# Review of a minibinder against the Lawsonella DUF306 domain-containing protein

Target sequence: MKRFPIRTLRAPLAGALALIASTALSTGIASACLPQPTPIIEGINWHYLSPDGGHLKLENGKVSGSDSCNLVFGNYTITRSPAGNVLTFGPIATTSRYCSQGQATQQAFTALFSRPNGYKVVTLPGGEQHLSLYLAGTKGVLSTNTMVFSNRNTHPEKH

Starting binder sequence: MAEDLRIVFPDYAPGVDLDAVARRARRIIRRERLEPGAVFVFDFEQDGKTYNATVRIKPDDISIAIAKIDN

Modelled complex:
Amino acid sequence: MKRFPIRTLRAPLAGALALIASTALSTGIASACLPQPTPIIEGINWHYLSPDGGHLKLENGKVSGSDSCNLVFGNYTITRSPAGNVLTFGPIATTSRYCSQGQATQQAFTALFSRPNGYKVVTLPGGEQHLSLYLAGTKGVLSTNTMVFSNRNTHPEKH
Amino acid sequence: MAEDLRIVFPDYAPGVDLDAVARRARRIIRRERLEPGAVFVFDFEQDGKTYNATVRIKPDDISIAIAKIDN
């Protein structure tokens, strides 16, 4: 948890020698009520950084991709909260192939689909983006359930 | 032991204490018993700036990509 110093604002003393020269001057500064800046994660094919592969795309309330072995399809919802956005999946359907490799990746995707996920996006030098998905409420603190994806295909896609 | 692999920083990261980042990455790999193929991240602060380290454990080395994420 990060603490930020609270800036105190104090008005200067209005002296007794001042008859109020209140100028009803509108400064004209439009304060936009900015939404919390959130990274855009929809419309991007996110490649899991595991050597087994895997990928996800989130678009129009639908998720599609692969857990390295099986195709995955389903729905997602992004919910805004004071602690950040939360990505929730469901329902999810998968194909049912058996693969001799990639069981750890399949397990990671299963866990991802079964929980509320916080997320963040980091831009590397050169413009590559990494998406981290983690158990909501943990703020991406290192855990066995944090998954990292790239917006660039760093491995041949496995079907 | 994957914690003993050579660490490579593929990007220019001026002013960052790379030895401290490397030590933290090795500590995590050892504690979590991570093996080649694993990827993890952590944030760290240095000189009032926040950075992200993305650590990829490859068969022959460990790659750590550092990105500055505060302004």
């Amino acid at each position: 948890m990060k603490r930020f110093p609270i800036r105190t604002l104090r008005a200067p003393l209005a002296g007794a020698l001042a008859l109020i020269a209140s100028t009803a001057l509108s400064t004209g500064i439009a304060s936009a009520c900015l939404p919390q800046p959130t990274p855009i994660i929809e419309g991007i094919n996110w490649h899991y950084l595991s050597p087994d592969g895997g990928h996800l795309k989130l678009e129009n309330g639908k998720v599609s991709g692969s857990d390295s072995c099986n195709l995955v399809f389903g729905n997602y919802t992004i919910t805004r909260s004071p602690a950040g956005n939360v990505l929730t999946f469901g329902p999810i359907a998968t194909t049912s192939r058996y693969c001799s490799q990639g069981q750890a990746t399949q397990q990671a995707f299963t866990a991802l689909f079964s929980r509320p996920n916080g997320y963040k996006v980091v831009t590397l030098p050169g413009g590559e983006q990494h998406l981290s998905l983690y158990l909501a409420g943990t703020k991406g603190v290192l855990s066995t359930n944090t998954m990292v994806f790239s917006n660039r295909n760093t491995h041949p896609e496995k079907h | 032991m994957a914690e003993d692999l050579r660490i490579v920083f593929p990007d220019y990261a001026p002013g960052v204490d790379l030895d401290a980042v490397a030590r933290r990455a090795r500590r995590i790999i050892r504690r979590e018993r991570l093996e080649p193929g694993a990827v993890f991240v952590f944030d760290f602060e240095q000189d009032g700036k926040t950075y992200n380290a993305t650590v990829r454990i490859k068969p022959d080395d460990i790659s750590i990509a550092i990105a500055k994420i505060d302004n």

All structures and changes in binding described here are computed predictions, unconfirmed by measurement.

1. Glu45Asp shortens an acidic side chain on the binder's first strand that has no steady target contact. The variant is predicted to bind about as well as the starting design, which serves as the reference until another betters it. Asp45 finds no lasting partner either, which probably explains why the length matters little.

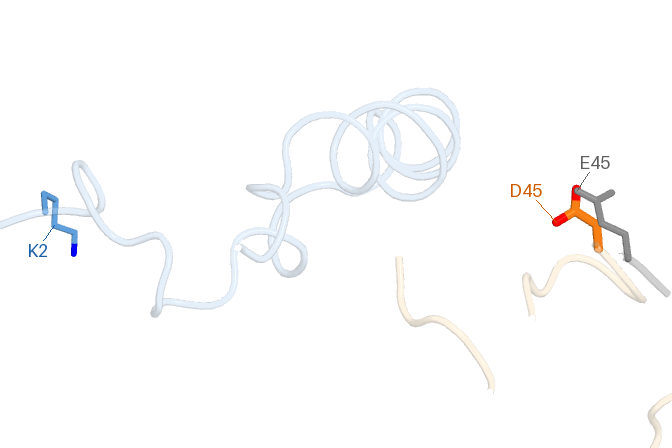
Glu45Asp with target Lys2, showing the old side chain in gray, the new one in orange and the target in blue. Throughout, dashed lines are the polar contacts of just the one model drawn; the discussion ignores those that don't recur across predictions.

2. Val39Leu and Thr54Asn come together. Val39, on the first strand, rests against target Leu49 and Val148; Thr54, on the second, touches and hydrogen-bonds to target His130. The predicted interaction suffers greatly, and the pair is dropped. No reliable bound structure emerges. Leucine may crowd its neighbours or asparagine may fit the histidine poorly, but the effects cannot be separated.

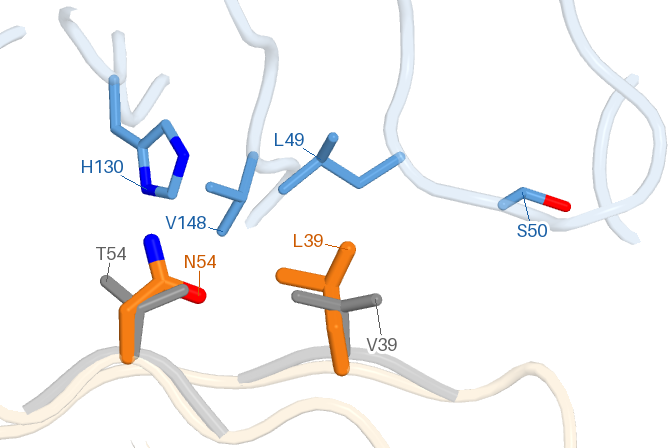
Val39Leu and Thr54Asn overlaid on the reference pose, with target Leu49, Ser50, His130 and Val148.

3. Ala67Phe puts an aromatic ring on the third strand, where a methyl group meets target Val122 and Leu124. Its computed effect is to reduce binding sharply, so alanine stays. The variant cannot be placed with confidence; the gap probably admits only a small side chain.

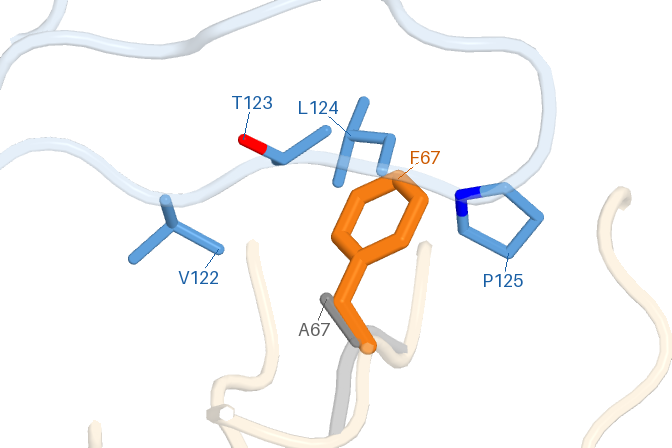
Ala67Phe overlaid on the reference pose, with target Val122, Thr123, Leu124 and Pro125.

4. Arg56Val replaces a second-strand arginine that lies against target Leu49 and hydrogen-bonds to its backbone. The variant is expected to bind about equally, and the reference stands. In a shifted pose, Val56 touches target Leu49 and Pro51, while target Ser50 gains contact with binder Val39 and a hydrogen bond to the backbone of binder Gly37. These gains may offset the lost bond.

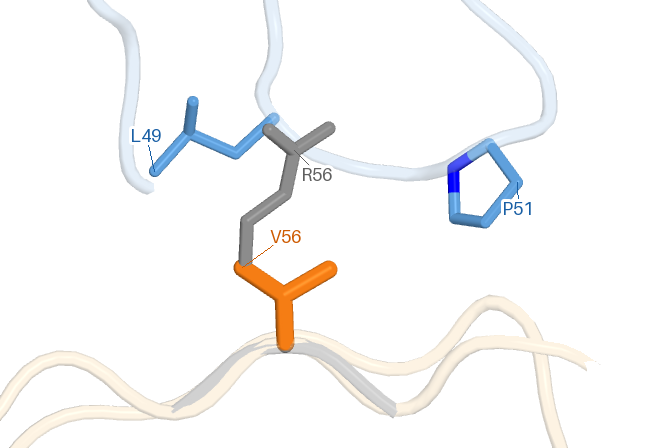
Arg56Val with target Leu49 and Pro51, the reference overlaid on the variant's pose.

5. Val39Tyr enlarges the first-strand residue that sits against target Leu49 and Val148. The modelled interaction suffers badly, and valine is retained. There is no trustworthy pose to inspect, but tyrosine is plausibly too bulky for this hydrophobic contact.

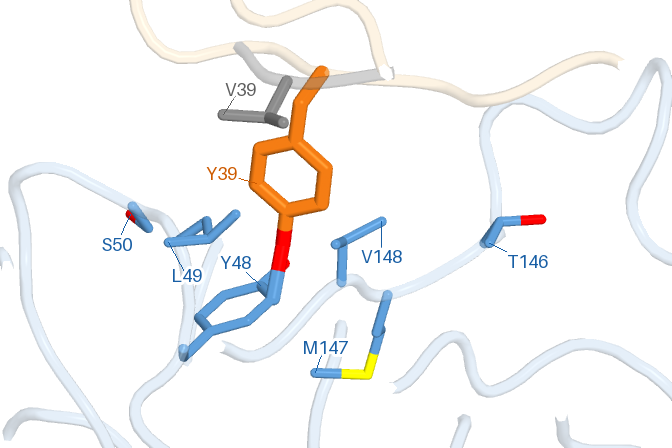
Val39Tyr with target residues including Tyr48, Leu49, Thr146 and Val148.

6. Glu45Leu trades charge for a hydrophobic side chain at a first-strand position lacking a regular partner. It does essentially nothing to predicted binding and is not kept. The pose moves, yet leucine finds no stable contact, so its hydrophobic surface apparently goes unused.

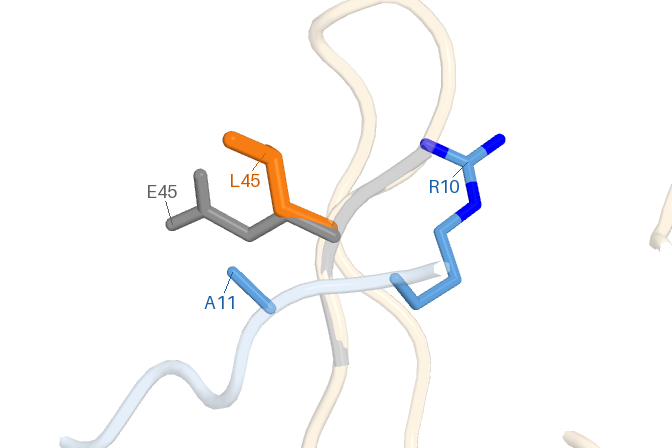
Glu45Leu with target Arg10 and Ala11, the reference overlaid on the variant's pose.

7. Ile28Thr places a smaller, more polar residue on the binder's helix, where isoleucine touches target Leu142. The variant is predicted to bind about as well as the reference, which is unchanged. Threonine gives up the contact, suggesting that it contributes little.

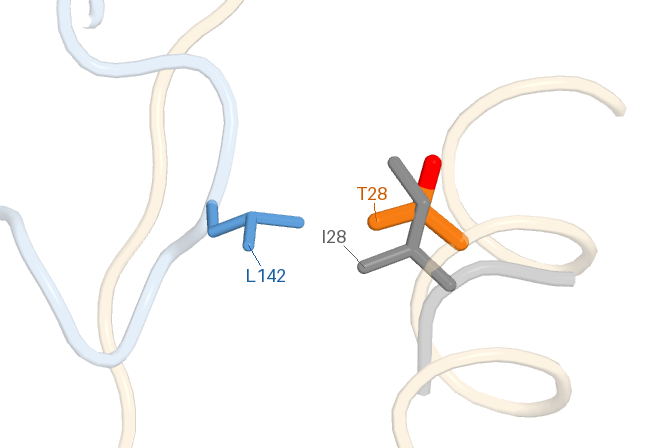
Ile28Thr with target Leu142.

8. Ile28Met offers target Leu142 a flexible, unbranched side chain in place of isoleucine. The computed interaction is essentially unaffected, and Ile28 stays. Methionine still reaches that leucine as the pose shifts, apparently an equivalent hydrophobic contact.

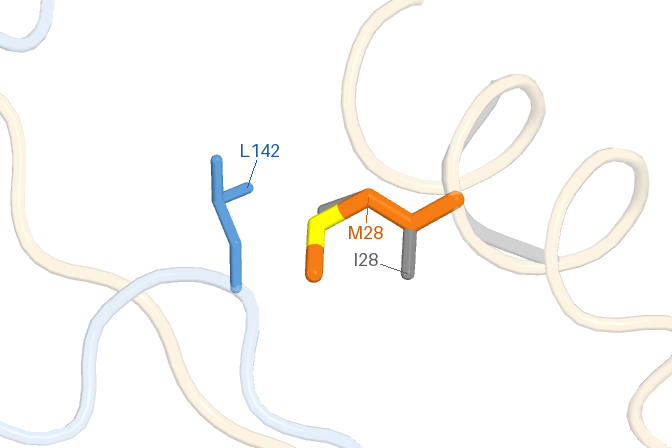
Ile28Met with target Leu142, the reference overlaid on the variant's pose.

9. Ile28Leu moves the branch point of the same side chain beside target Leu142. This makes almost no difference to predicted binding and is not adopted. The binder settles differently but keeps the contact. Together, the replacements at this position suggest a tolerant part of the interface.

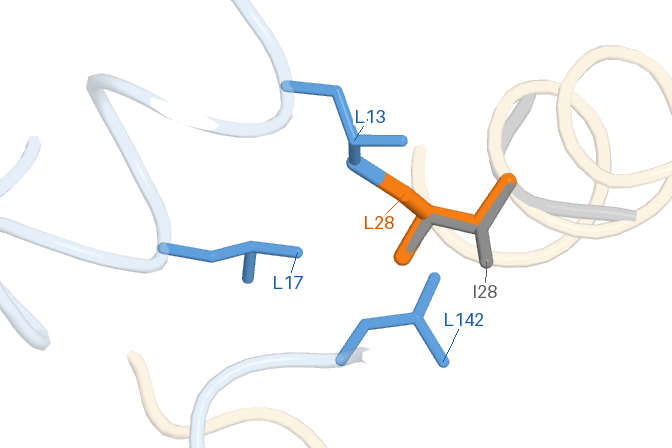
Ile28Leu with target Leu13, Leu17 and Leu142, the reference overlaid on the variant's pose.

10. Val8Ile adds a carbon to a binder loop residue with no persistent target contact. The variant is expected to bind about equally, so valine remains. Isoleucine also stays clear of the target, the likely reason for the indifference.

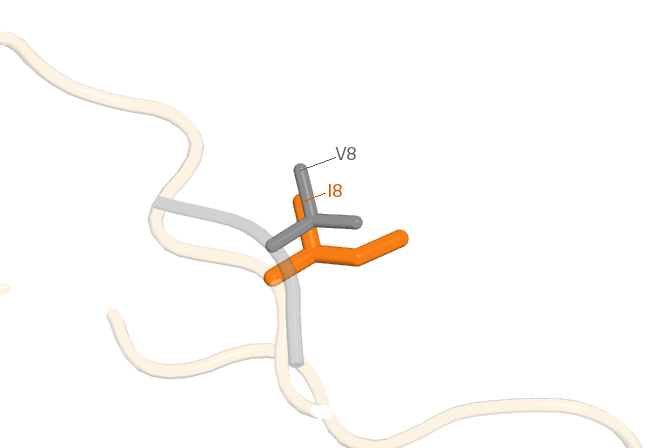
Val8Ile, with no target residue near enough to draw.

11. Arg56His puts a short ring in place of the arginine that touches target Leu49 and bonds to its backbone. The predicted interaction suffers, and the reference holds. The bound arrangement is uncertain. Since valine is tolerated without that hydrogen bond, histidine's shape is a likelier cause than the loss of arginine alone.

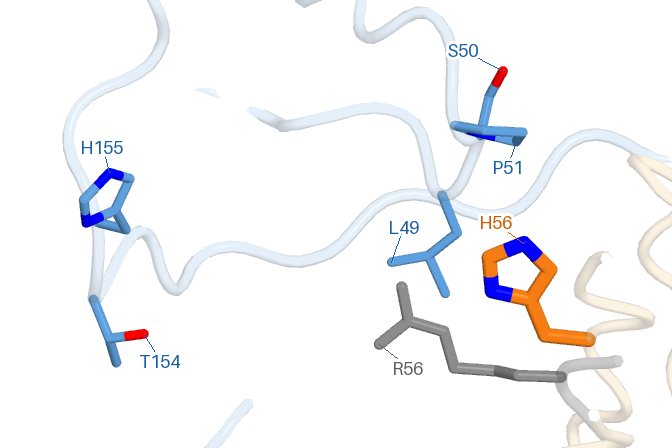
Arg56His with target Leu49, Ser50, Pro51, Thr154 and His155.

12. Asn52His exchanges an amide for an imidazole on the second strand, where asparagine contacts target Val122. The effect is a large improvement in predicted binding, and this design becomes the reference. His52 lies against both Val122 and Lys120 of the target. Its flat ring probably covers this strand better while remaining polar enough for a site beside lysine.

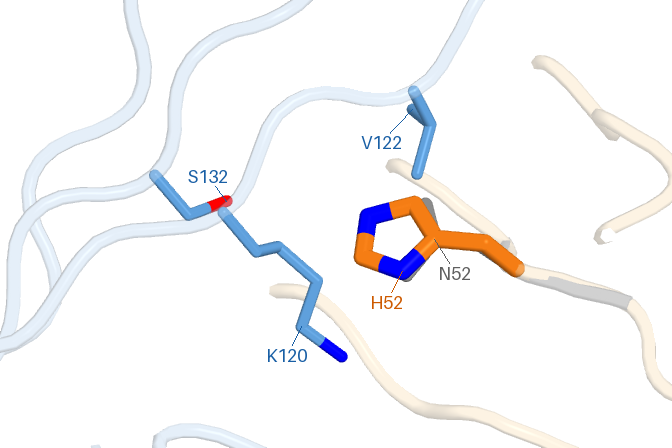
Asn52His with target Lys120, Val122 and Ser132, the earlier binder overlaid on the variant's pose.

13. Arg56Gln and Ile69Glu are made together. In the reference, Arg56 rests on target Leu49, and Ile69, in the loop after the third strand, on target Val122. The variant is predicted to bind better, and both replacements enter the reference. Gln56 keeps the Leu49 contact, Glu69 trades hydrophobic packing for a salt bridge with target Lys120, and binder Glu32 loses touch with target Thr144. The new charge pair is a plausible cause, though this design isolates neither replacement.

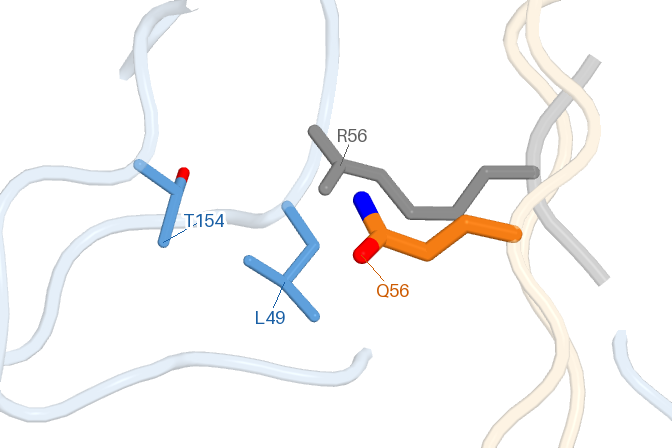
Arg56Gln with target Leu49 and Thr154.

14. His52Asp substitutes a short carboxylate for the ring, which now touches only target Val122. The modelled interaction suffers severely, so histidine stays. No dependable pose results. Aspartate probably covers the valine poorly, and its charge may be unwelcome near binder Asp43 and Glu69, the acidic partners of target Lys120.

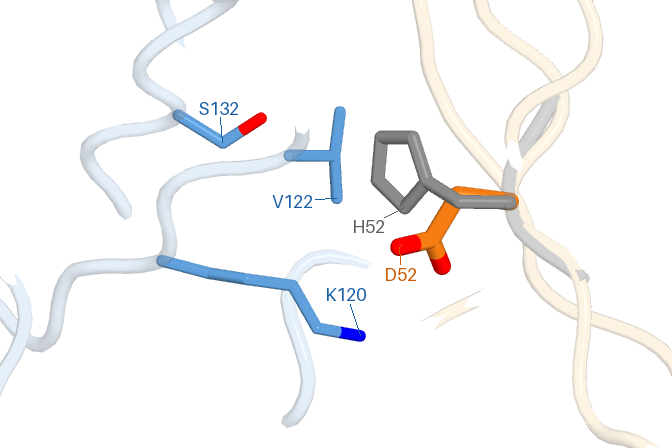
His52Asp overlaid on the reference pose, with target Lys120, Val122 and Ser132.

15. Leu34Val shortens a binder loop residue that makes no sustained contact with the target. It reduces predicted binding and is discarded. Val34 has no steady partner either, but the pose changes and binder Gln56 leaves target Leu49. Leucine may therefore help indirectly, by positioning the binding strands.

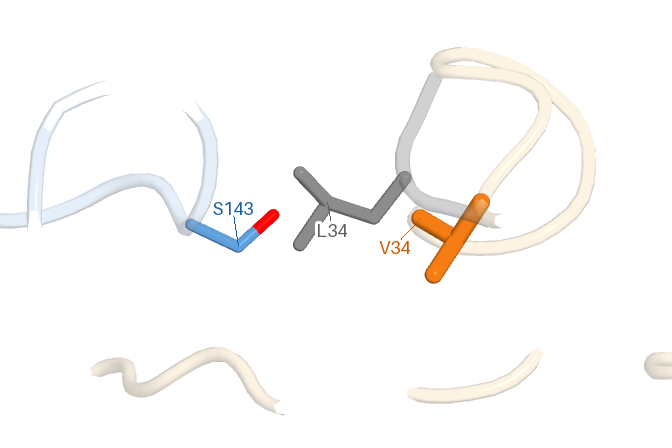
Leu34Val with target Ser143.

16. Glu69Ala removes the carboxylate that pairs with target Lys120. The variant is expected to bind less well, and glutamate is retained. Alanine makes no lasting target contact. This single replacement supports a role for the salt bridge, although it leaves open what Arg56Gln contributes.

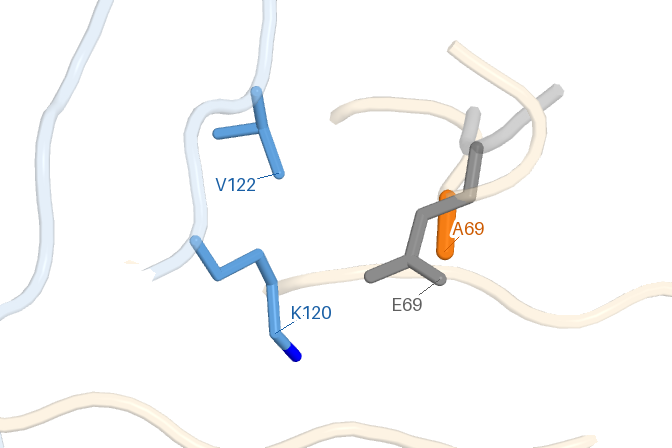
Glu69Ala with target Lys120 and Val122.

17. Val39Tyr is now made in the reference carrying His52, Gln56 and Glu69, where valine still meets target Leu49 and Val148. The computed interaction again suffers heavily, and Val39 stays. No credible pose is found, and the gains elsewhere apparently cannot make up for excess bulk here.

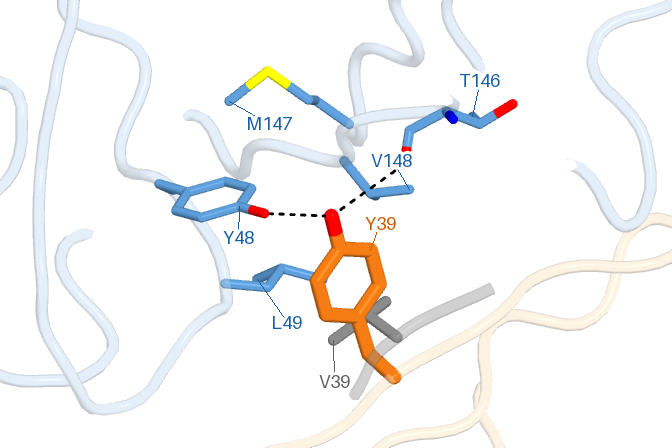
Val39Tyr with target Tyr48, Leu49, Thr146, Met147 and Val148.

18. Glu45Lys reverses the charge of the first-strand residue that still lacks a steady target partner. Predicted binding is essentially unchanged, as is the reference. The pose shifts without giving lysine a stable contact, consistent with a position indifferent to acidic, hydrophobic or basic side chains.

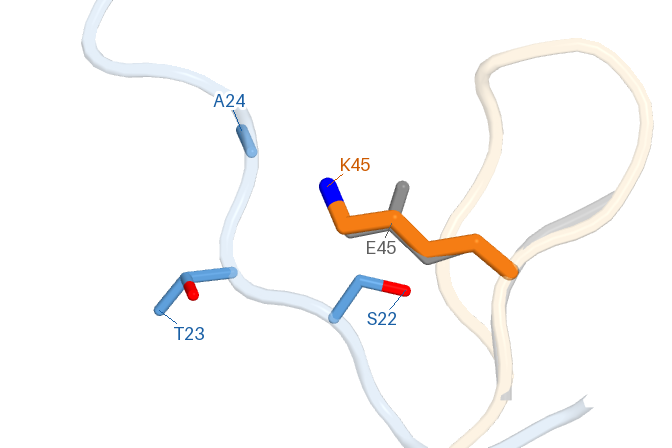
Glu45Lys with target Ser22, Thr23 and Ala24, the reference overlaid on the variant's pose.

19. Ile66Val trims a third-strand residue that only grazes target Leu124 and Pro125. The variant is predicted to bind far better and becomes the reference. Val66 brushes the same residues just as lightly, while binder Asp11 gains a hydrogen bond to the backbone of target Gly126. The smaller side chain may let the binder's loop settle closer, but its own contacts do not explain so large a gain.

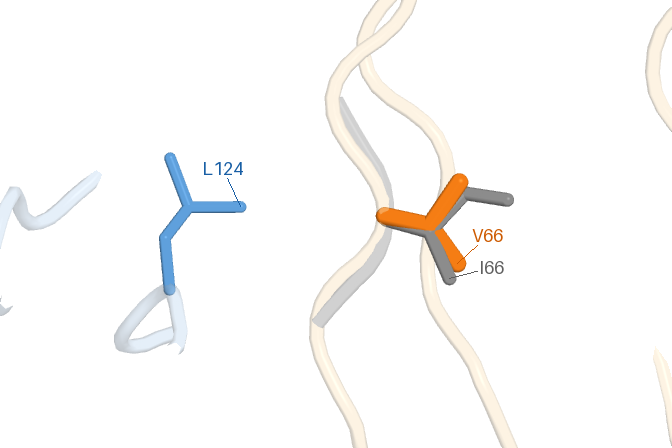
Ile66Val with target Leu124.

The best design overall carries Asn52His, Arg56Gln, Ile66Val and Ile69Glu. Its interface is confidently modelled, and it is predicted to bind far better than the starting design.

Final binder sequence: MAEDLRIVFPDYAPGVDLDAVARRARRIIRRERLEPGAVFVFDFEQDGKTYHATVQIKPDDISIAVAKEDN

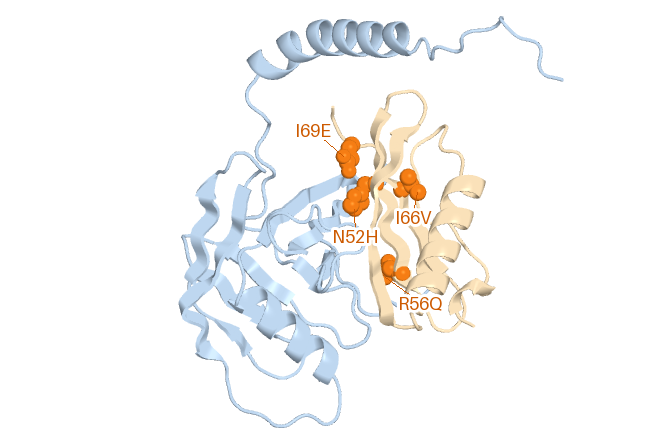
The final complex, with the target in pale blue, the binder in pale orange and the side chains that differ from the start as orange spheres.

The predictions favor a binder whose strands lay compact side chains over the target's hydrophobic surface: Val39 against target Leu49 and Val148, Val41 against Val148, Ala65 against Leu124, and Ala67 against Val122 and Leu124. Histidine is the best residue tried at binder position 52, over target Val122, and valine is preferred to isoleucine at position 66, probably for indirect reasons.

Polar contacts complete the favored interface. Binder Asp43 and Glu69 form salt bridges with target Lys120, Thr54 hydrogen-bonds to target His130, and Asp11 rests on target Pro125 while bonding to the backbone of Gly126. Binder position 56 can meet target Leu49 with arginine, valine or glutamine, and positions 8, 28 and 45 tolerate every replacement tried.

In the binder, the predictions disfavor bulky aromatics at 39 and 67, aspartate at 52, histidine at 56, alanine at 69, and Val39Leu combined with Thr54Asn. They also favor keeping Leu34, even though it has no steady contact with the target.